Mutating a helical minibinder against a Methanocella GNAT acetyltransferase

Target, a GNAT-family acetyltransferase from Methanocella (possibly one domain of the protein): MADVTYLELGPESLELIRPLWEKLNVHHLVRSPGFRQHYEQMTFDVRKADLLKKERLRVIIAICNRAPVGYCVCTVAGDTGEVDSIFVEDAYRRSGIGEQLMYRALAWLKAAGPEKIIVAVAAGNEAAIPFYESFGFMPRMTVLQLIQ

Starting binder: GKAILETLKARLDAKVLKEEAKREEKKAVKNGDSKEKIERLKNKAKTAAENVDQLSDVLSRLMNGINVEEAFKELAALKAQVEALAQQ

The two are predicted to dock like this:
């Protein structure tokens, strides 16, 4: 009966999520219909550099048995808040961790006060949409990228 | 790089120990546990919080390249302190 501890951390702590981020990147690689090369070439170092350019950033980490088992990164840039990514280890799914991560992310984003809060759902990851809809997200637009 | 990651991990451990000790203290008070147990948990949380502050300072010095040799020594000592605290 291990408790889960949630910690909210700043940009200096991004390195802590590398192993979980890499698992999420593989998840997208496997499910991508036309952009597998993108995920094969994307590294955490490249993503971290992009994230560090954001005006504000929060890392939320779920820890069980002294190990990170899930995270959420959220950012603010200008008037837009974003849930950048969220991941929970497969073994810890359906234990409420994803909901707790999202609750804390939205609390931070709402307190920061952007005009809008968004999340992008990668093609192939549409099964996640009902999860986001349960927090009040709705599809607004679809972005298409030319295959190179 | 590697020393920065080690510092982040040790600080994460200390932050978790602090929160766990606070949670255990609240339960101990609610359950009417001994004053000795409650005081031990309070001291554990206090020590963990001090370790967080010390590791935050080490992190800052390593990231800015200030007194790096002393920061390495402090990191080694603090990692041992956090691990010892975890065994309580």
């Amino acid at each position: 009966m291990a408790d889960v501890t949630y910690l909210e951390l700043g940009p200096e702590s991004l390195e802590l999520i590398r192993p979980l981020w890499e698992k999420l990147n593989v998840h997208h690689l496997v499910r991508s219909p036309g952009f597998r090369q993108h995920y094969e070439q994307m590294t955490f170092d490249v993503r971290k550099a992009d994230l560090l350019k954001k005006e504000r950033l929060r890392v939320i980490i779920a820890i069980c048995n002294r190990a990170p088992v899930g995270y959420c990164v959220c950012t603010v840039a200008g008037d837009t808040g974003e849930v950048d990514s969220i991941f929970v280890e497969d073994a810890y799914r359906r234990s409420g961790i994803g909901e707790q991560l999202m609750y804390r992310a939205l609390a931070w984003l709402k307190a920061a006060g952007p005009e809008k809060i968004i999340v992008a759902v990668a093609a192939g990851n549409e099964a996640a949409i009902p999860f986001y809809e349960s927090f009040g997200f709705m599809p607004r637009m679809t972005v298409l990228q030319l295959i190179q | 790089g590697k020393a920065i990651l080690e510092t982040l991990k040790a600080r994460l451990d200390a932050k978790v120990l602090k929160e766990e000790a606070k949670r255990e203290e609240k339960k101990a008070v609610k359950n009417g546990d001994s004053k000795e147990k409650i005081e031990r948990l309070k001291n554990k949380a206090k020590t963990a919080a001090e370790n967080v502050d010390q590791l935050s300072d080490v992190l800052s010095r390593l990231m800015n390249g200030i007194n790096v040799e002393e920061a390495f020594k402090e990191l080694a000592a603090l990692k041992a302190q956090v691990e010892a605290l975890a065994q309580q």

The site runs from the target's Asp3 in a loop, along strand residues Thr5, Leu7 and Leu9, to a helical stretch holding Glu12, Ser13, Glu15 and Leu16. Ile63 and Pro68 on strands and Arg66 in a loop lie alongside. The 88-residue binder has three helices and meets this surface mostly with helix 1.

All structures and binding effects here are computed by a model, not measured. Each variant puts one mutation into the incumbent, the best binder so far, and is compared with it.

(1) L8H makes predicted binding far weaker. The binder's Leu8 nestles against the target's Glu12, Ser13 and Leu16, and with histidine the model cannot place the binder reliably. A flat, polar ring is probably a poor substitute for leucine's hydrophobic branch. The starting design stays.

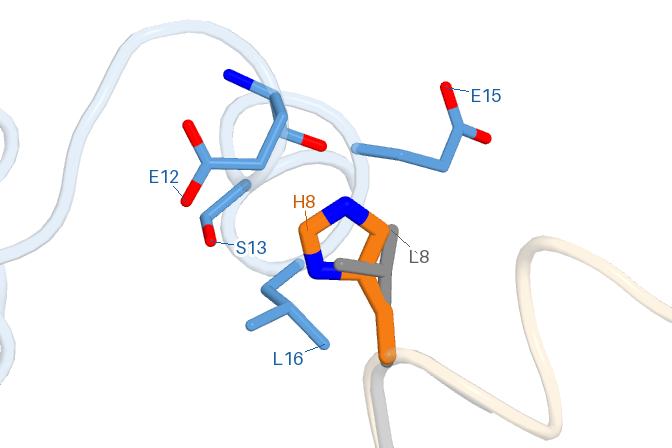
L8H overlaid on the earlier pose, with the old side chain gray, the new one orange, and target Glu12, Ser13, Glu15 and Leu16 blue. Throughout, dashed lines are the polar contacts of just the one model drawn; the description keeps to bonds found in a majority of the models.

(2) E19M is expected to reduce affinity, and is dropped. The binder's Glu19 rests against target Thr5, while methionine reaches both Thr5 and Leu7. The contacts don't explain why the added hydrophobic touch fails to help.

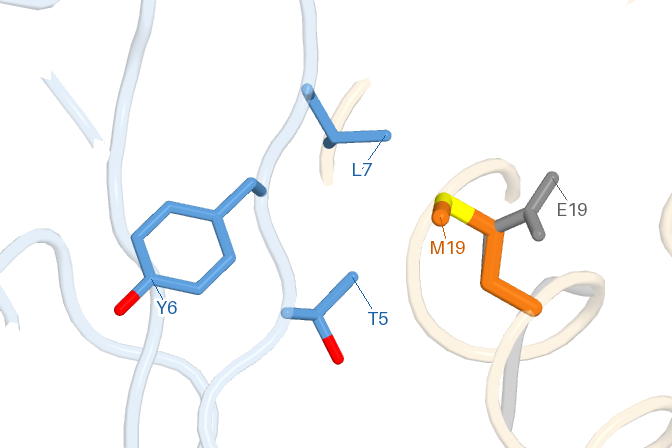
E19M beside target Thr5, Tyr6 and Leu7.

(3) L12I leaves the binder less likely to bind, by the model. Its Leu12 sits among the target's Leu7, Leu16 and Ile63; isoleucine keeps all three and adds Leu9. Branching next to the backbone may suit this helical position less well, so leucine stays.

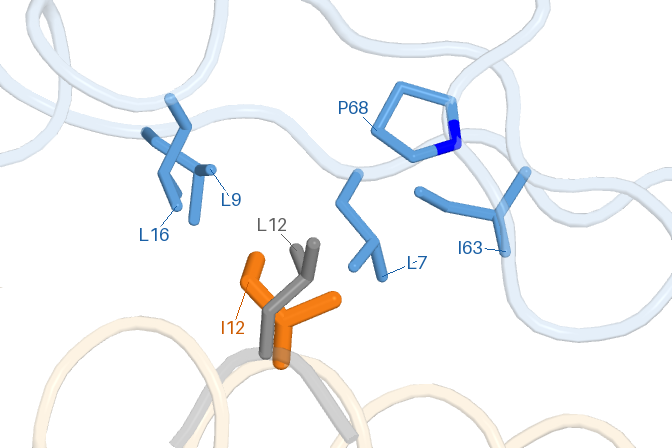
L12I with target Leu7, Leu9, Leu16, Ile63 and Pro68.

(4) E20Q is expected to reduce affinity sharply, and is discarded. The binder's Glu20 only grazes target Thr5, glutamine holds no lasting contact, and neighboring Glu19 loses Thr5 too. Since the two side chains are nearly the same shape, the negative charge may matter more than that faint contact suggests.

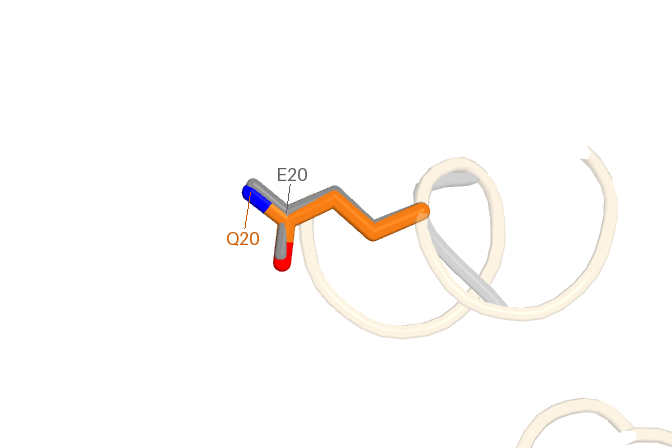
E20Q with the old binder overlaid on the new pose and no target residue near enough to draw.

(5) K15M is expected to enhance affinity, and becomes the incumbent. Lysine and methionine both lie against the target's Leu7 and Leu9, while elsewhere the binder's Asp13 loses its salt bridge to target Arg66. An uncharged chain plausibly suits two leucines, though the contacts alone don't account for the gain.

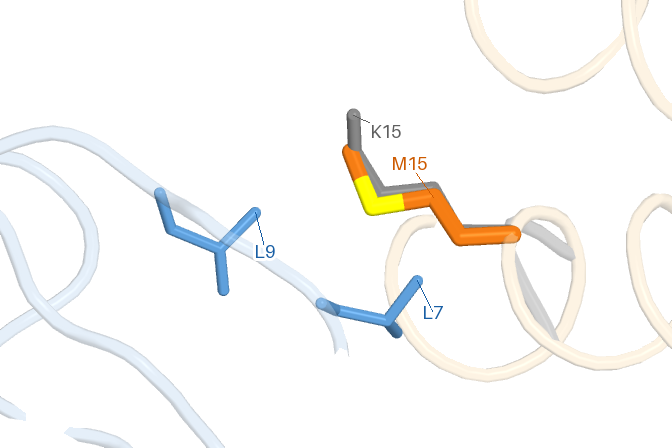
K15M against target Leu7 and Leu9.

(6) L17V leaves predicted binding about the same. Either side chain merely brushes the target's Arg66, so shortening it gives up little. The incumbent keeps Leu17.

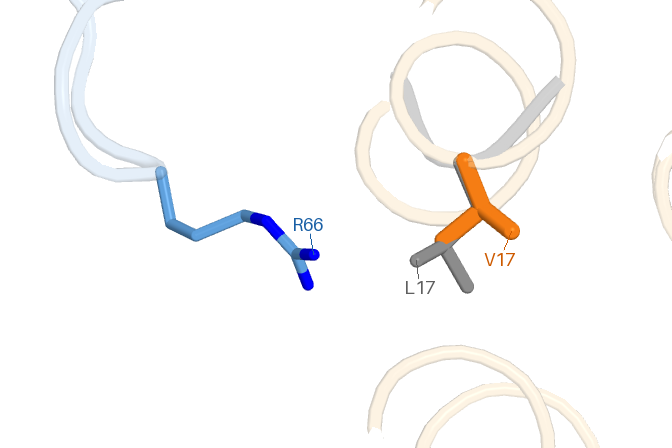
L17V near target Arg66.

(7) With L8R, predicted binding is much weaker. Leucine's fit against target Glu12, Ser13 and Leu16 gives way to a complex the model is unsure of. Nearby glutamates might seem to invite arginine, but the spot apparently calls for a compact nonpolar group. Leu8 remains.

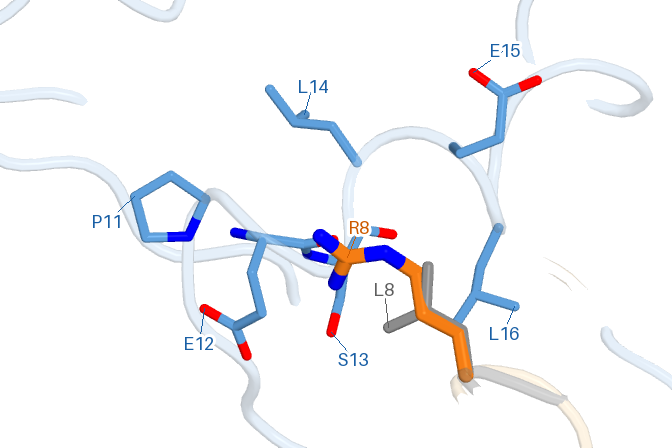
L8R overlaid on the earlier pose, with target Pro11 through Leu16.

(8) L8K makes the binder far less likely to bind, by the model, and is also dropped. Again no dependable pose emerges. Lysine is slimmer than arginine, so the common problem is probably a polar group where leucine covers the target's Leu16.

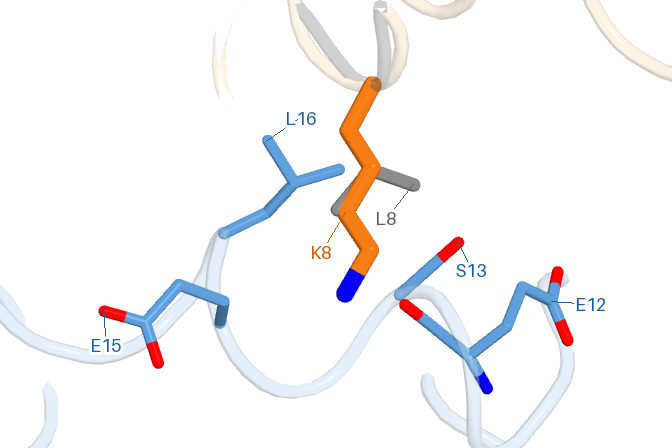
L8K overlaid on the earlier pose, with target Glu12, Ser13, Glu15 and Leu16.

(9) D13M gives stronger predicted binding and is carried forward alongside Met15. By now the binder's Asp13 has no stable partner, whereas methionine lies against target Arg66. That arginine also gains contact with the binder's Val16 and a hydrogen bond to the backbone of its Ala86, although binder Lys44 brings a like charge close. Arginine has a long nonpolar stem, and covering it may help settle the side chain.

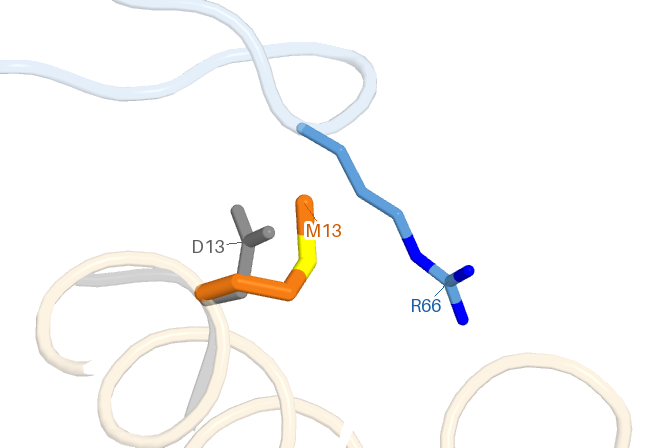
D13M beside target Arg66.

(10) K27R has no clear effect on predicted affinity. Both residues form a salt bridge with the target's Asp3, so either positive group seems to serve. Lys27 is kept.

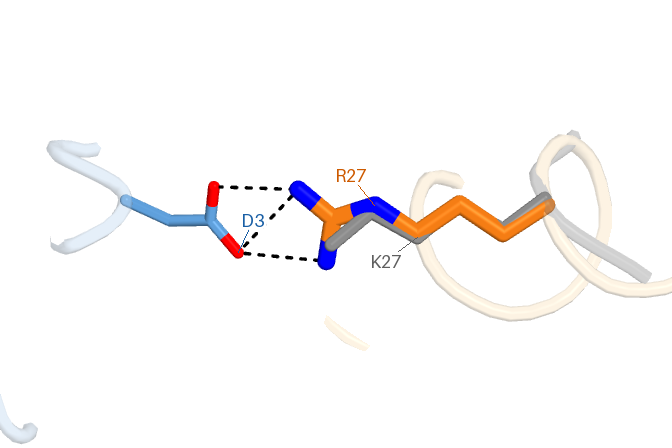
K27R with target Asp3.

(11) For E20Y, predicted binding is far weaker, and the incumbent stands. Its Glu20 now leans on target Arg66 and forms a salt bridge with it, while tyrosine finds no steady partner. The binder's Val16 also loses Arg66, and its Arg23 gives up target Asp3 and settles against Thr5. Swapping the charge for a bulky ring appears to disturb contacts a helical turn away on both sides.

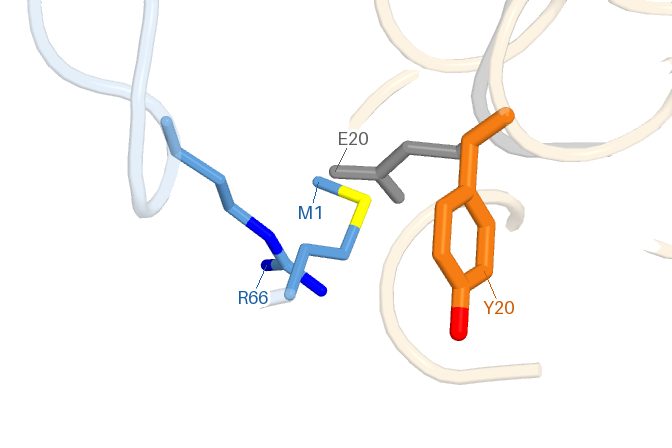
E20Y with target Met1 and Arg66.

(12) K9Y leaves the binder about as likely to bind, by the model. Lysine hardly reaches the target's Leu16, and tyrosine makes fuller contact with it. That extra coverage brings no evident benefit, so Lys9 stays.

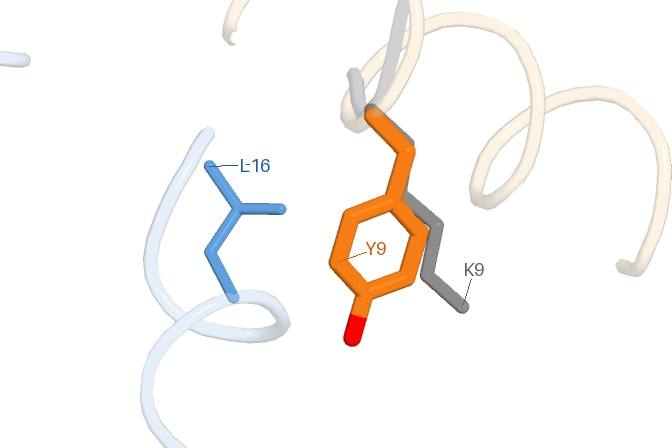
K9Y near target Leu16.

(13) Predicted binding is essentially unchanged by V16I, which is not adopted. Isoleucine touches target Ile63 and Arg66 just as valine does, while the binder's Leu12 loses target Leu7. There seems to be room for the extra carbon, but no reward for it.

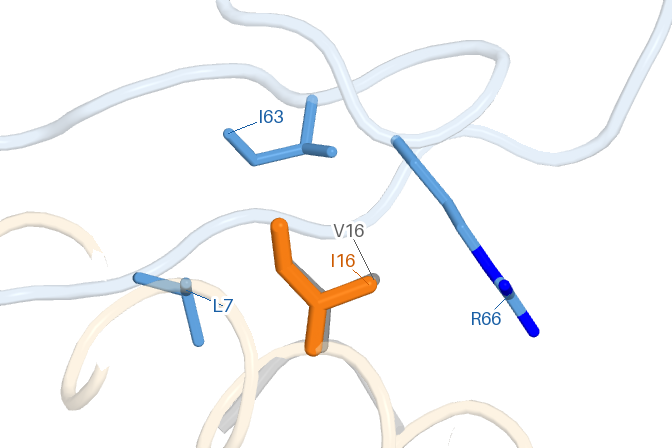
V16I with target Leu7, Ile63 and Arg66.

(14) R23H is expected to reduce affinity. The binder's Arg23 lies against target Asp3, forms a salt bridge with it and hydrogen-bonds to Thr5. Histidine manages only a hydrogen bond to Asp3, probably because it is shorter and mostly neutral. Arginine is retained.

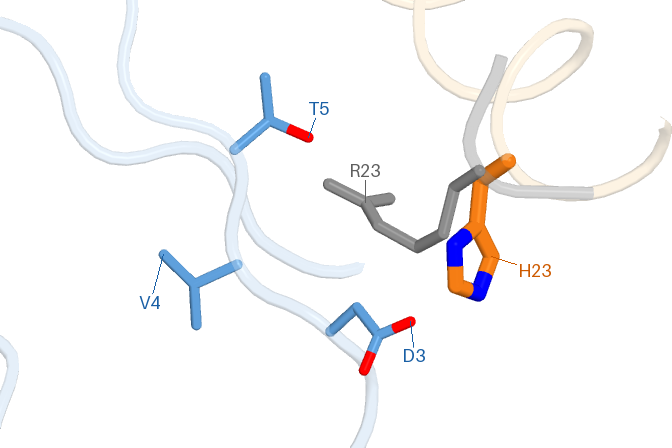
R23H with target Asp3, Val4 and Thr5.

(15) E20D weakens predicted binding, so Glu20 stays. Aspartate keeps the charge but loses the salt bridge to target Arg66, only skimming that residue and Thr5. The loss is milder than with glutamine or tyrosine, which suggests that charge helps and that glutamate's length is needed to use it fully.

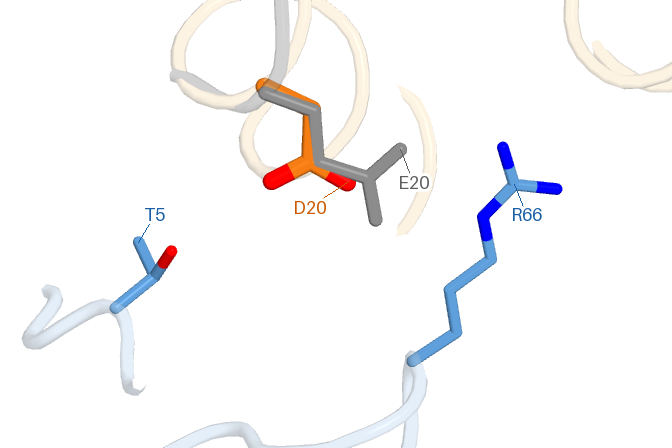
E20D with target Thr5 and Arg66.

(16) R23P makes binding much less likely, by the model, and is set aside. No trustworthy pose is found. Proline cannot reproduce arginine's bonds to target Asp3 and Thr5, and with no backbone NH it probably disrupts helix 1 as well.

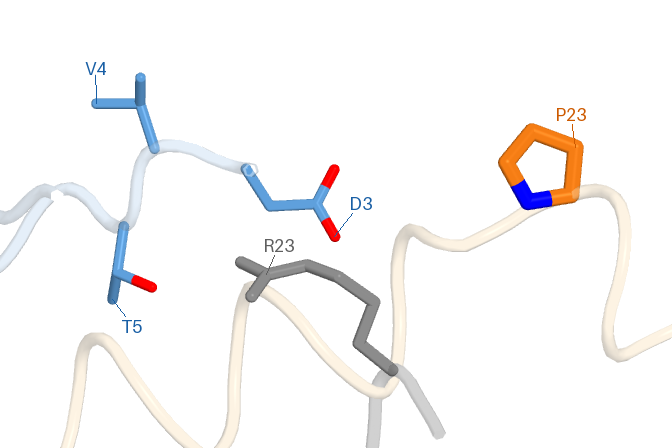
R23P overlaid on the earlier pose, with target Asp3, Val4 and Thr5.

(17) L17T makes little difference to predicted affinity, and Leu17 remains. Threonine turns a glancing contact with target Arg66 into a hydrogen bond, and the binder's Met13 backbone gains another. Meanwhile that arginine loses its packing with binder Glu20, its bond to Ala86 and its closeness to Lys44. The gains and losses may simply cancel.

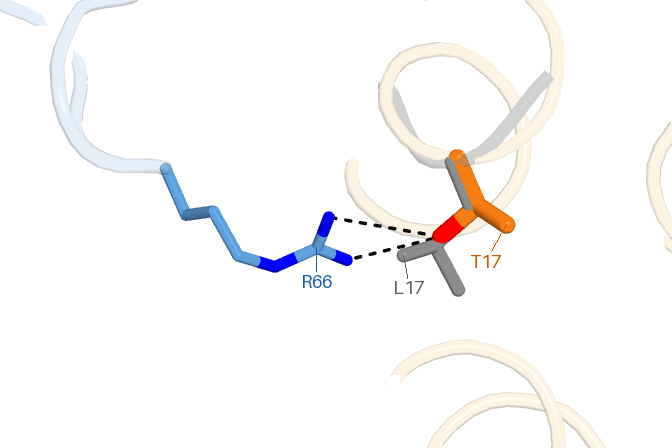
L17T beside target Arg66.

(18) With L12M, predicted binding holds roughly level. Methionine keeps the target's Leu16 and Ile63 and trades Leu7 for Pro68. A flexible chain seems to be accommodated better than isoleucine was, but it does not displace Leu12.

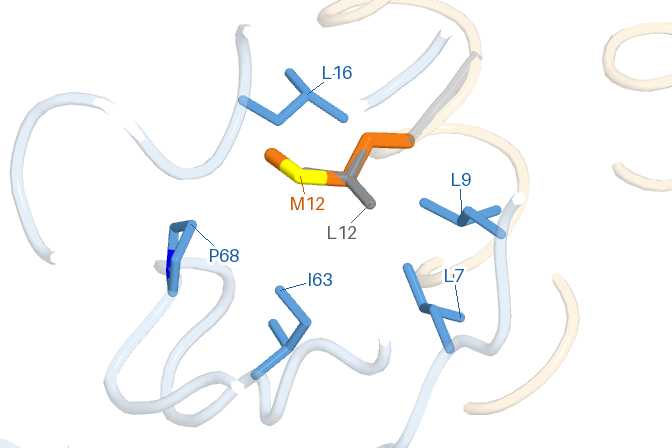
L12M with target Leu7, Leu9, Leu16, Ile63 and Pro68.

(19) M15K, which restores the original lysine, leaves predicted binding about the same, and Met15 is kept. Both side chains again lie against target Leu7 and Leu9. Methionine's earlier advantage is not evident with Met13 present, so it may depend on context rather than on better packing alone.

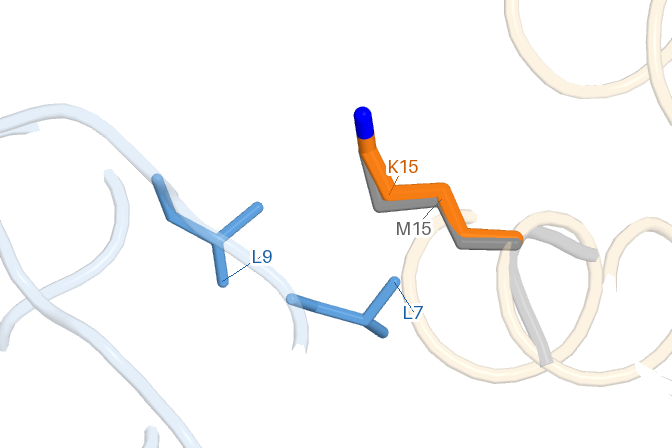
M15K against target Leu7 and Leu9.

The best design overall carries K15M and D13M. Its predicted binding is far stronger than that of the starting design, and the model is confident in its interface.

Final binder: GKAILETLKARLMAMVLKEEAKREEKKAVKNGDSKEKIERLKNKAKTAAENVDQLSDVLSRLMNGINVEEAFKELAALKAQVEALAQQ

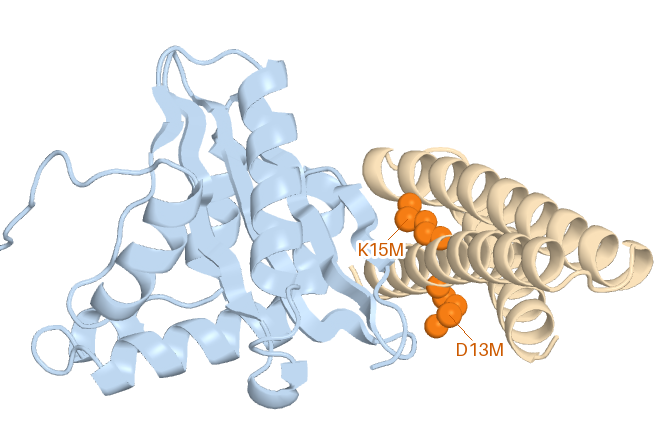
The final complex, with the target pale blue, the binder pale orange and the side chains changed by D13M and K15M as orange spheres.

Against this target, the predictions favor a helix with a nonpolar core of contacts and well-placed charges beyond it. Keep leucine at binder position 8, against target Glu12, Ser13 and Leu16. Position 12 takes leucine or methionine over the target's Leu16 and Ile63, and position 16 takes valine or isoleucine at Ile63 and Arg66. Position 15 covers target Leu7 and Leu9 with a long chain, either methionine or, once Met13 is present, lysine.

Around target Arg66, the model prefers methionine at binder position 13 and a full-length glutamate at 20. Target Asp3 is best met by arginine at 23, which also reaches Thr5, and by lysine or arginine at 27. Positions 9 and 17 tolerate the changes tried. The binder's Leu5, Arg11, Leu59 and Met63 also touch the target's helical stretch but are untested.

The predictions argue against polar or positive residues at 8, isoleucine at 12, methionine in place of Glu19, shortening or neutralizing Glu20, and histidine or proline at 23. They also give no reason to chase contacts for their own sake, since several variants add one with no gain in predicted binding.